Q: The target is a nucleotidyltransferase family protein from Caulobacter: MTLDEALTKLRAAKPLLDRYGVARVGVFGSTARGEAGPDSDVDVLVEFAPEKHPGLDFFRLQDDLANVLASEIDLVTPDGLHRLVRDRVLREVAYA

The starting minibinder is: SRMTIKRNVDLLKGELAEEKQLIKGIKDQGFKKEGKIFYRMYKRKYRTLKNALPNVPPANLALHLKKVRKVRRFVNILKGVVRAHQ

The predicted pose of the binder on its target:
Amino acid sequence: MTLDEALTKLRAAKPLLDRYGVARVGVFGSTARGEAGPDSDVDVLVEFAPEKHPGLDFFRLQDDLANVLASEIDLVTPDGLHRLVRDRVLREVAYA
Amino acid sequence: SRMTIKRNVDLLKGELAEEKQLIKGIKDQGFKKEGKIFYRMYKRKYRTLKNALPNVPPANLALHLKKVRKVRRFVNILKGVVRAHQ
Repeated sequence: MTLDEALTKLRAAKPLLDRYGVARVGVFGSTARGEAGPDSDVDVLVEFAPEKHPGLDFFRLQDDLANVLASEIDLVTPDGLHRLVRDRVLREVAYA
Repeated sequence: SRMTIKRNVDLLKGELAEEKQLIKGIKDQGFKKEGKIFYRMYKRKYRTLKNALPNVPPANLALHLKKVRKVRRFVNILKGVVRAHQ
């Protein structure tokens, strides 16, 4: 899956993302760098609205976005990124 | 290495056992039911990754480790969600 395909699908999914209280969504990792192989997961960064506490909705969103992208995804929040890689990920992420 | 992946699989087994115990303590039956659904899904992913490991070709070991680490991350998120609910 190319970066442009992923972003196009994520933009089209705005009503779904709004229902989950997602403020921003982006793609990072090998898909964003153009280095994705056929078996690569799509790395997806989600930023929830400041007062949203997703709880189990985090896992439902993972399933719904996997269906949107028709691909395995790796859903991450900014706080879920390891501190050593956070700055690099935030520099490379492409927001939808 | 295959030994590194085996250690991660063993850690995942323990993390799933802890998650199962946390879910037992949930009083809200709707939340408990959904927690069980996600637990069972990750338990199946664990079993698949564990059973495949002996036959993973050397070229695929890095991808297998990434998959195991991904499942571990989501299991630990689920544990945190359940703890925060209580």

All structures and outcomes here are predicted, not measured.

Binder Phe74, in helix 3, lies against target Phe58, Phe59, Gln62 and Leu75. With Phe74Asn, would the complex be more or less stable?

A: More stable, by prediction, so this mutant becomes the template, the design that further changes build on. Asn74 only grazes target Phe58, Phe59 and Gln62. A smaller, polar side chain may fit more easily here, though the contacts alone don't explain the gain.

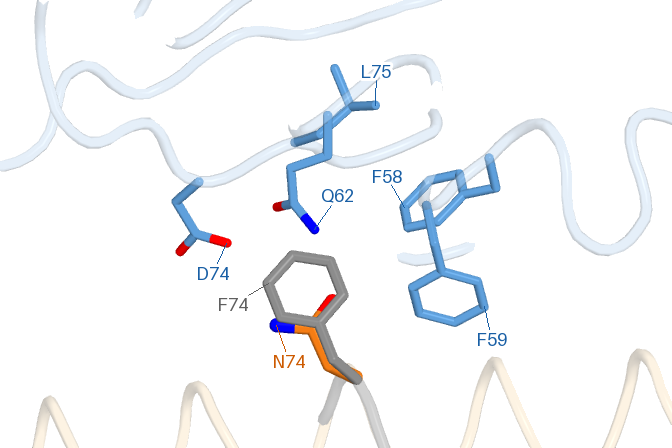
Phe74Asn is shown with the old side chain gray, the new one orange, and target Phe58, Phe59, Gln62, Asp74 and Leu75 blue. Throughout, dashed lines are the polar contacts of just the one model drawn; the text goes by what most predictions agree on, which may be fewer bonds.

Q: Consider Val81Met in helix 3, where the valine rests on target Gly55 and Leu56. Does it raise, lower or preserve binding?

A: It lowers predicted binding sharply, and Val81 stays. The mutant has no reliable placement on the target. Methionine may be too long for a spot so close to the target's backbone.

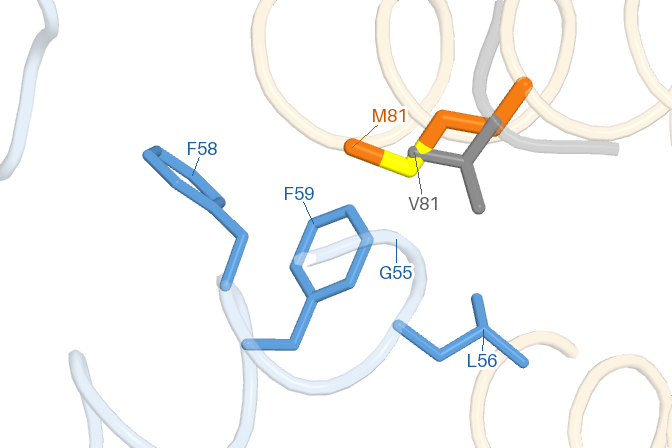
Val81Met is shown with target Gly55, Leu56, Phe58 and Phe59.

Q: Binder Asn74 skims target Phe58, Phe59 and Gln62. Is Asn74Gln an upgrade or a downgrade for binding?

A: A predicted downgrade, so Asn74 remains. Glutamine forms a hydrogen bond with target Gln62, but its extra length and flexibility may cost more than that bond returns.

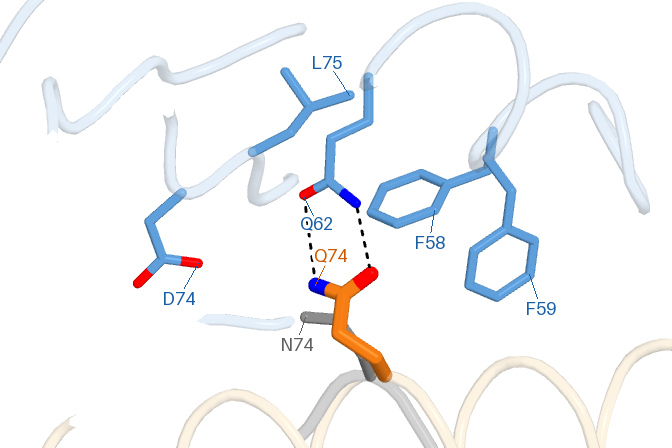
Asn74Gln appears beside target Phe58, Phe59 and Gln62.

Q: Binder Lys70, in helix 3, makes a salt bridge with target Asp41, hydrogen-bonds to the backbone of target Ile73 and leans on target Asp74. Would Lys70Ala make the complex more or less stable?

A: Much more stable in the model, and this becomes the template. Ala70 hardly reaches target Asp74, but contacts appear elsewhere. Binder Lys45 pairs with target Glu72, while binder Leu63 rests on target Asp39 and binder Lys67 hydrogen-bonds to that residue's backbone. Removing a long side chain probably lets the neighbouring surfaces settle together.

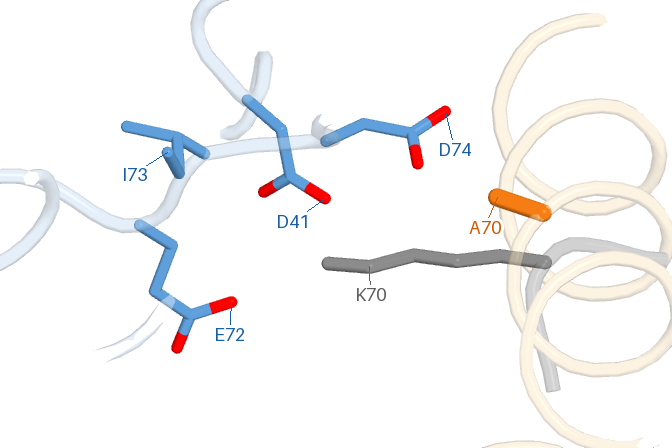
Lys70Ala is drawn with target Asp41, Glu72, Ile73 and Asp74.

Q: In this template, binder Asn74 hydrogen-bonds to target Gln62. Does Asn74Ile raise, lower or preserve binding?

A: It greatly lowers expected binding, and the template stands. No trustworthy bound arrangement emerges. Isoleucine cannot make that hydrogen bond, and its branched shape may fit poorly.

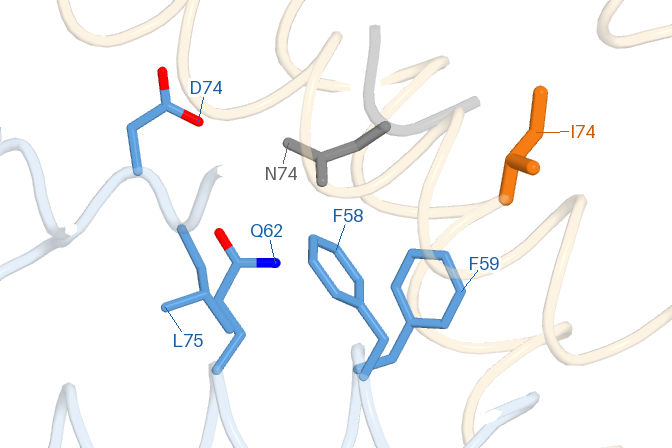
Asn74Ile is overlaid on the template's pose, near target Phe58, Phe59 and Gln62.

Q: Binder Phe38, in helix 2, contacts target Leu56, Phe59 and Arg60. Is Phe38His an upgrade or a downgrade?

A: A large predicted downgrade, so Phe38 stays. His38 keeps only target Phe59, and binder Lys67 loses a salt bridge with target Asp41. The smaller, more polar ring probably covers this patch less well.

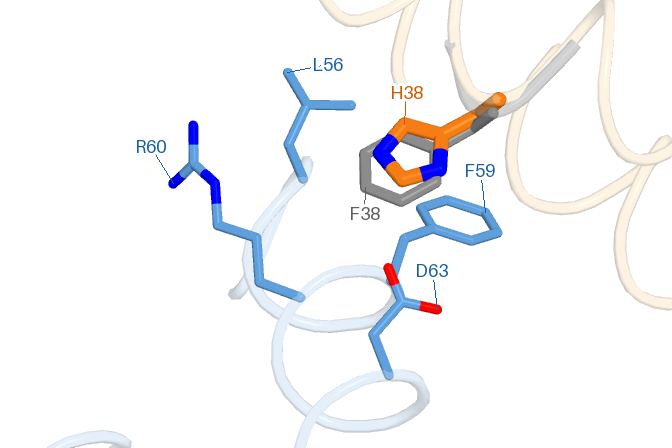
Phe38His is shown with target Leu56, Phe59, Arg60 and Asp63.

Q: If Asn74Arg replaced the binder asparagine that bonds to target Gln62, would the complex be more or less stable?

A: Far less stable, as computed, and Asn74 is kept. The binder's placement becomes uncertain. A long, charged side chain plausibly crowds a site that seems to prefer a short, neutral, polar one.

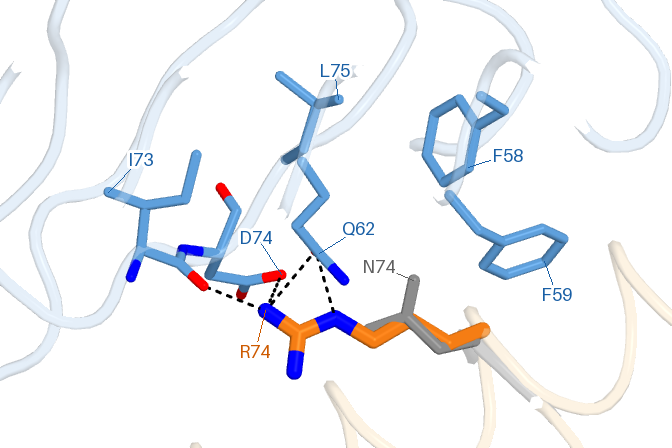
Asn74Arg appears among target Phe58, Phe59, Gln62, Ile73, Asp74 and Leu75.

Q: Consider Tyr42Glu in helix 2, where the tyrosine lies against target Phe59 and hydrogen-bonds to target Gln62. Does it raise, lower or preserve binding?

A: Predicted binding falls steeply, so Tyr42 remains. There is no dependable pose to read contacts from. The likely problem is trading an aromatic ring for a negative charge beside the hydrophobic ring of target Phe59.

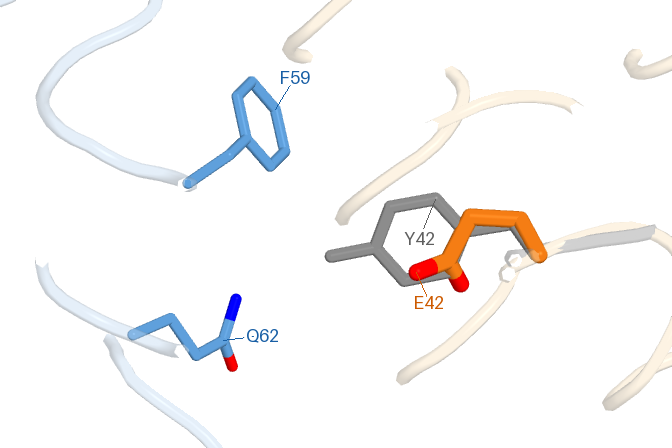
Tyr42Glu is overlaid on the template's pose, with target Phe59 and Gln62.

Q: Binder Met41, in helix 2, just brushes target Asp63. Is Met41Lys an upgrade or a downgrade?

A: A large upgrade in predicted binding, and Lys41 joins the template. It forms a salt bridge with target Asp63. Lysine offers a long, flexible chain like methionine's, and its positive tip probably suits this acidic neighbour much better.

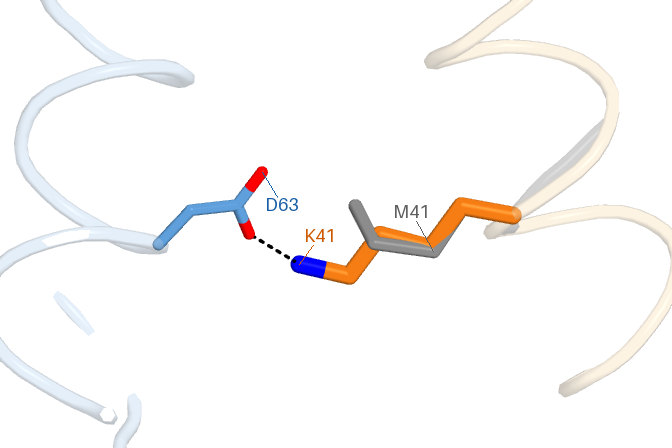
Met41Lys is drawn beside target Asp63.

Q: Binder Ala70 has only a glancing contact with target Asp74. Would Ala70Phe leave the complex more or less stable?

A: Much less stable, by prediction, so Ala70 stays. The ring lies against target Gln62 and Asp74, but binder Lys67 loses both its hydrogen bond to the backbone of target Asp39 and its salt bridge with target Asp41. As with lysine, bulk here seems to win local contacts at the expense of others.

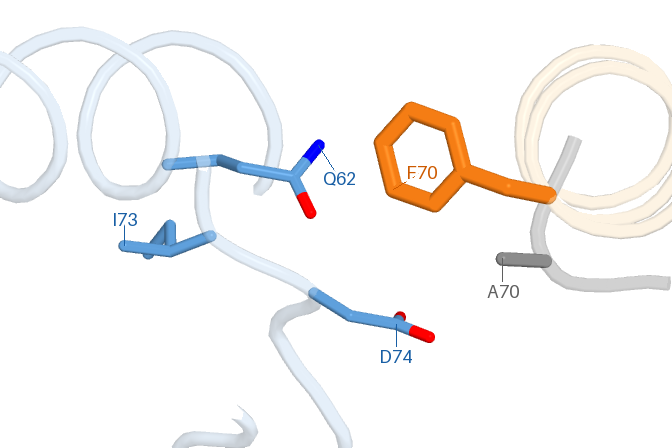
Ala70Phe is shown with target Gln62, Ile73 and Asp74.

Q: Binder Phe38 now rests on target Phe59 and Arg60. Does Phe38Ile raise, lower or preserve binding?

A: It roughly preserves modelled binding, and the template keeps Phe38. Ile38 holds on to target Phe59, and binder Arg73 gains a contact with target Val76. An aromatic ring appears unnecessary here in this template.

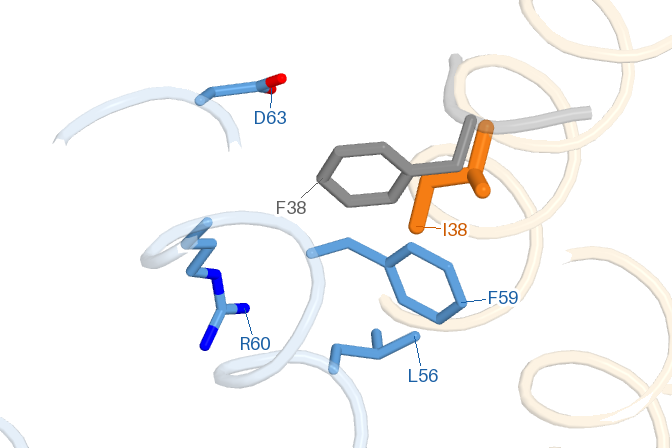
Phe38Ile appears with target Leu56, Phe59, Arg60 and Asp63.

Q: Is Phe38Arg, replacing that same ring against target Phe59 and Arg60, an upgrade or a downgrade?

A: Neither; it is predicted to be a sideways move, and Phe38 stays. Arg38 touches target Phe59 and forms a salt bridge with target Asp63, while binder Tyr42 loses its hydrogen bond to target Gln62. Gain and loss may cancel. The histidine mutant comes from a template without Lys41, so it isn't directly comparable.

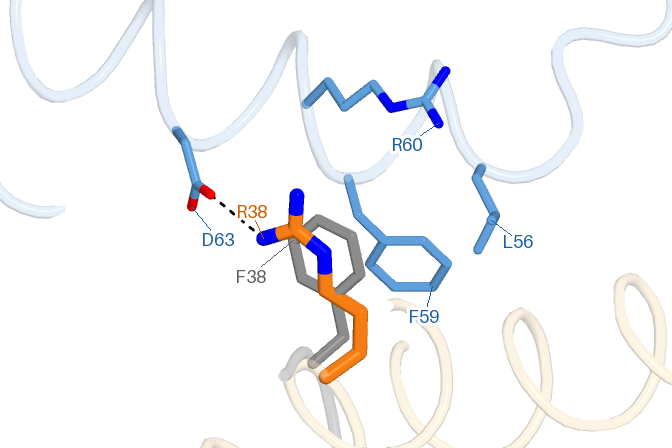
Phe38Arg is drawn with target Leu56, Phe59, Arg60 and Asp63.

Q: Binder Glu34, in helix 2, touches target Leu56 and makes a salt bridge with target Arg60. With Glu34Thr, would the complex be more or less stable?

A: About equally stable in the prediction, leaving the template unchanged. Thr34 keeps the contact with target Leu56 but gives up the salt bridge, suggesting that this charge pair is dispensable.

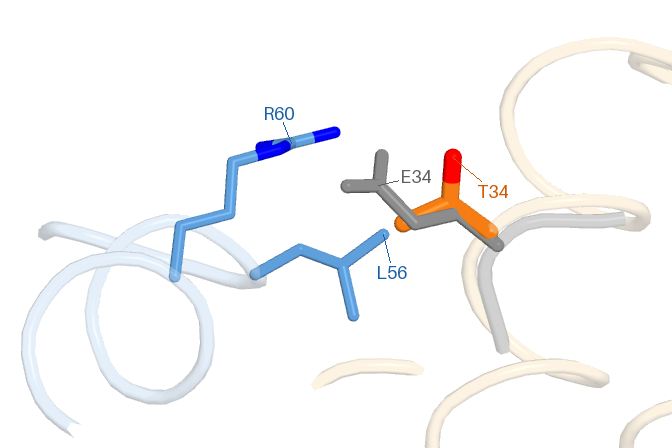
Glu34Thr is shown beside target Leu56 and Arg60.

Q: Consider Arg73Val in helix 3, where the arginine forms a salt bridge with target Asp74. Does it raise, lower or preserve binding?

A: It lowers computed binding, so Arg73 remains. Val73 makes no lasting contact with the target. Binder Lys66 pairs with target Asp74 instead, but apparently doesn't make up for the arginine.

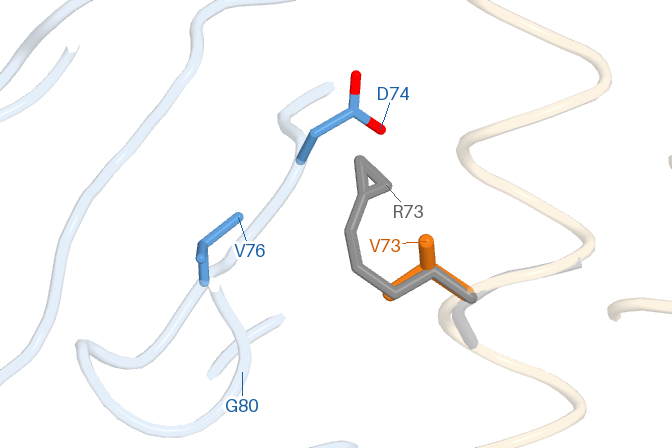
Arg73Val appears with target Asp74, Val76 and Gly80.

Q: Binder Tyr42 still lies against target Phe59 and bonds to target Gln62. Is Tyr42His an upgrade or a downgrade?

A: Neither, as modelled, and Tyr42 is kept. His42 retains the contact with target Phe59 without the hydrogen bond. Taken with the glutamate mutant, this suggests that the ring matters more than the bond.

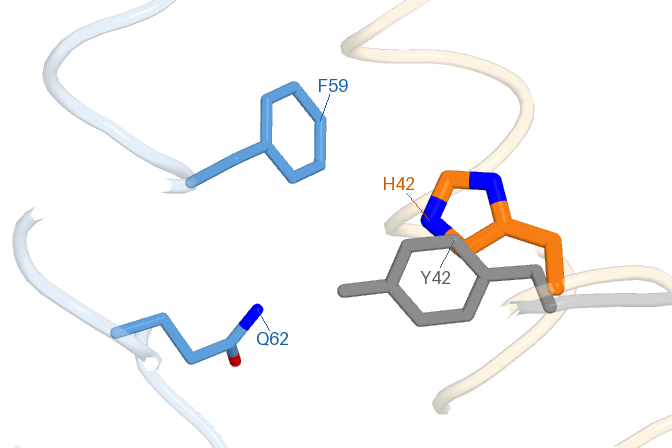
Tyr42His is drawn with target Phe59 and Gln62.

Q: If Glu34Asp shortened the binder side chain that meets target Leu56 and Arg60, would the complex be more or less stable?

A: Predicted stability is about the same, and Glu34 stays. Asp34 keeps the salt bridge with target Arg60 but loses target Leu56, the reverse of threonine. Either contact alone seems enough.

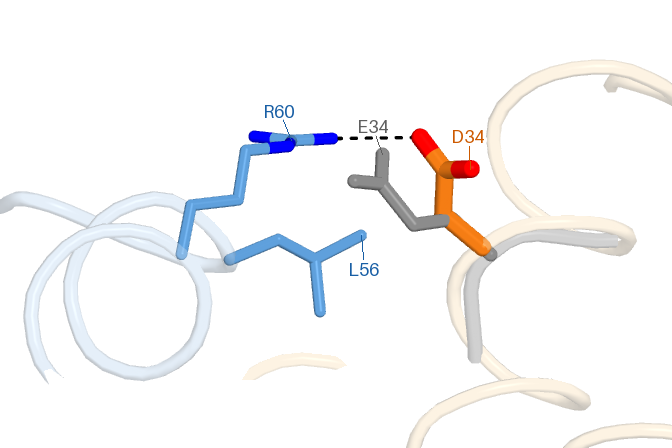
Glu34Asp is shown with target Leu56 and Arg60.

Q: Which design comes out best overall?

A: The one carrying Met41Lys, Lys70Ala and Phe74Asn, which is predicted to bind far better than the start: SRMTIKRNVDLLKGELAEEKQLIKGIKDQGFKKEGKIFYRKYKRKYRTLKNALPNVPPANLALHLKKVRAVRRNVNILKGVVRAHQ

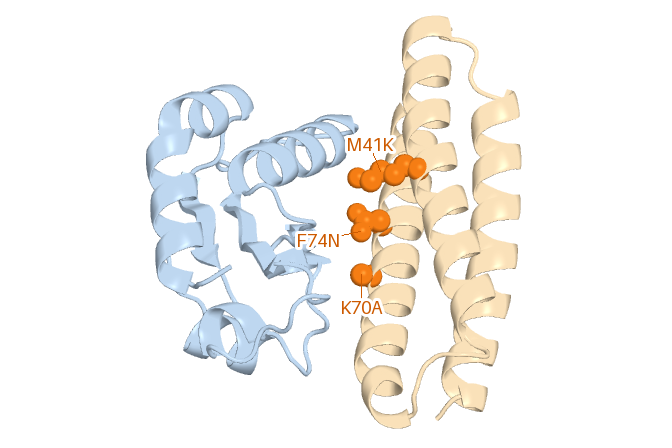
The whole final complex is shown with the target pale blue, the binder pale orange, and binder Lys41, Ala70 and Asn74 as orange spheres.

Q: What does this target want from a binder?

A: The predictions favor a covered hydrophobic patch with complementary charges around it. Binder Phe31, Phe38, Tyr42, Ile77, Leu78 and Val81 cover target Gly55, Leu56, Phe58 and Phe59. Binder position 42 does well with a tyrosine or histidine ring, 38 accepts phenylalanine, isoleucine or arginine, and 34 accepts glutamate, aspartate or threonine.

Around the patch, the predictions favor binder Lys41 facing target Asp63 and binder Arg73 facing target Asp74. Binder Lys45, Lys66 and Lys67 also pair with target Glu72, Asp43 and Asp41, respectively, though no mutant isolates their contribution.

Small side chains are favored at binder positions 70 and 74: alanine at the first, and asparagine, bonding to target Gln62, at the second. The predictions argue against lysine or phenylalanine at 70, larger or hydrophobic residues at 74, methionine at 81, glutamate at 42, valine at 73 and, at least without Lys41, histidine at 38.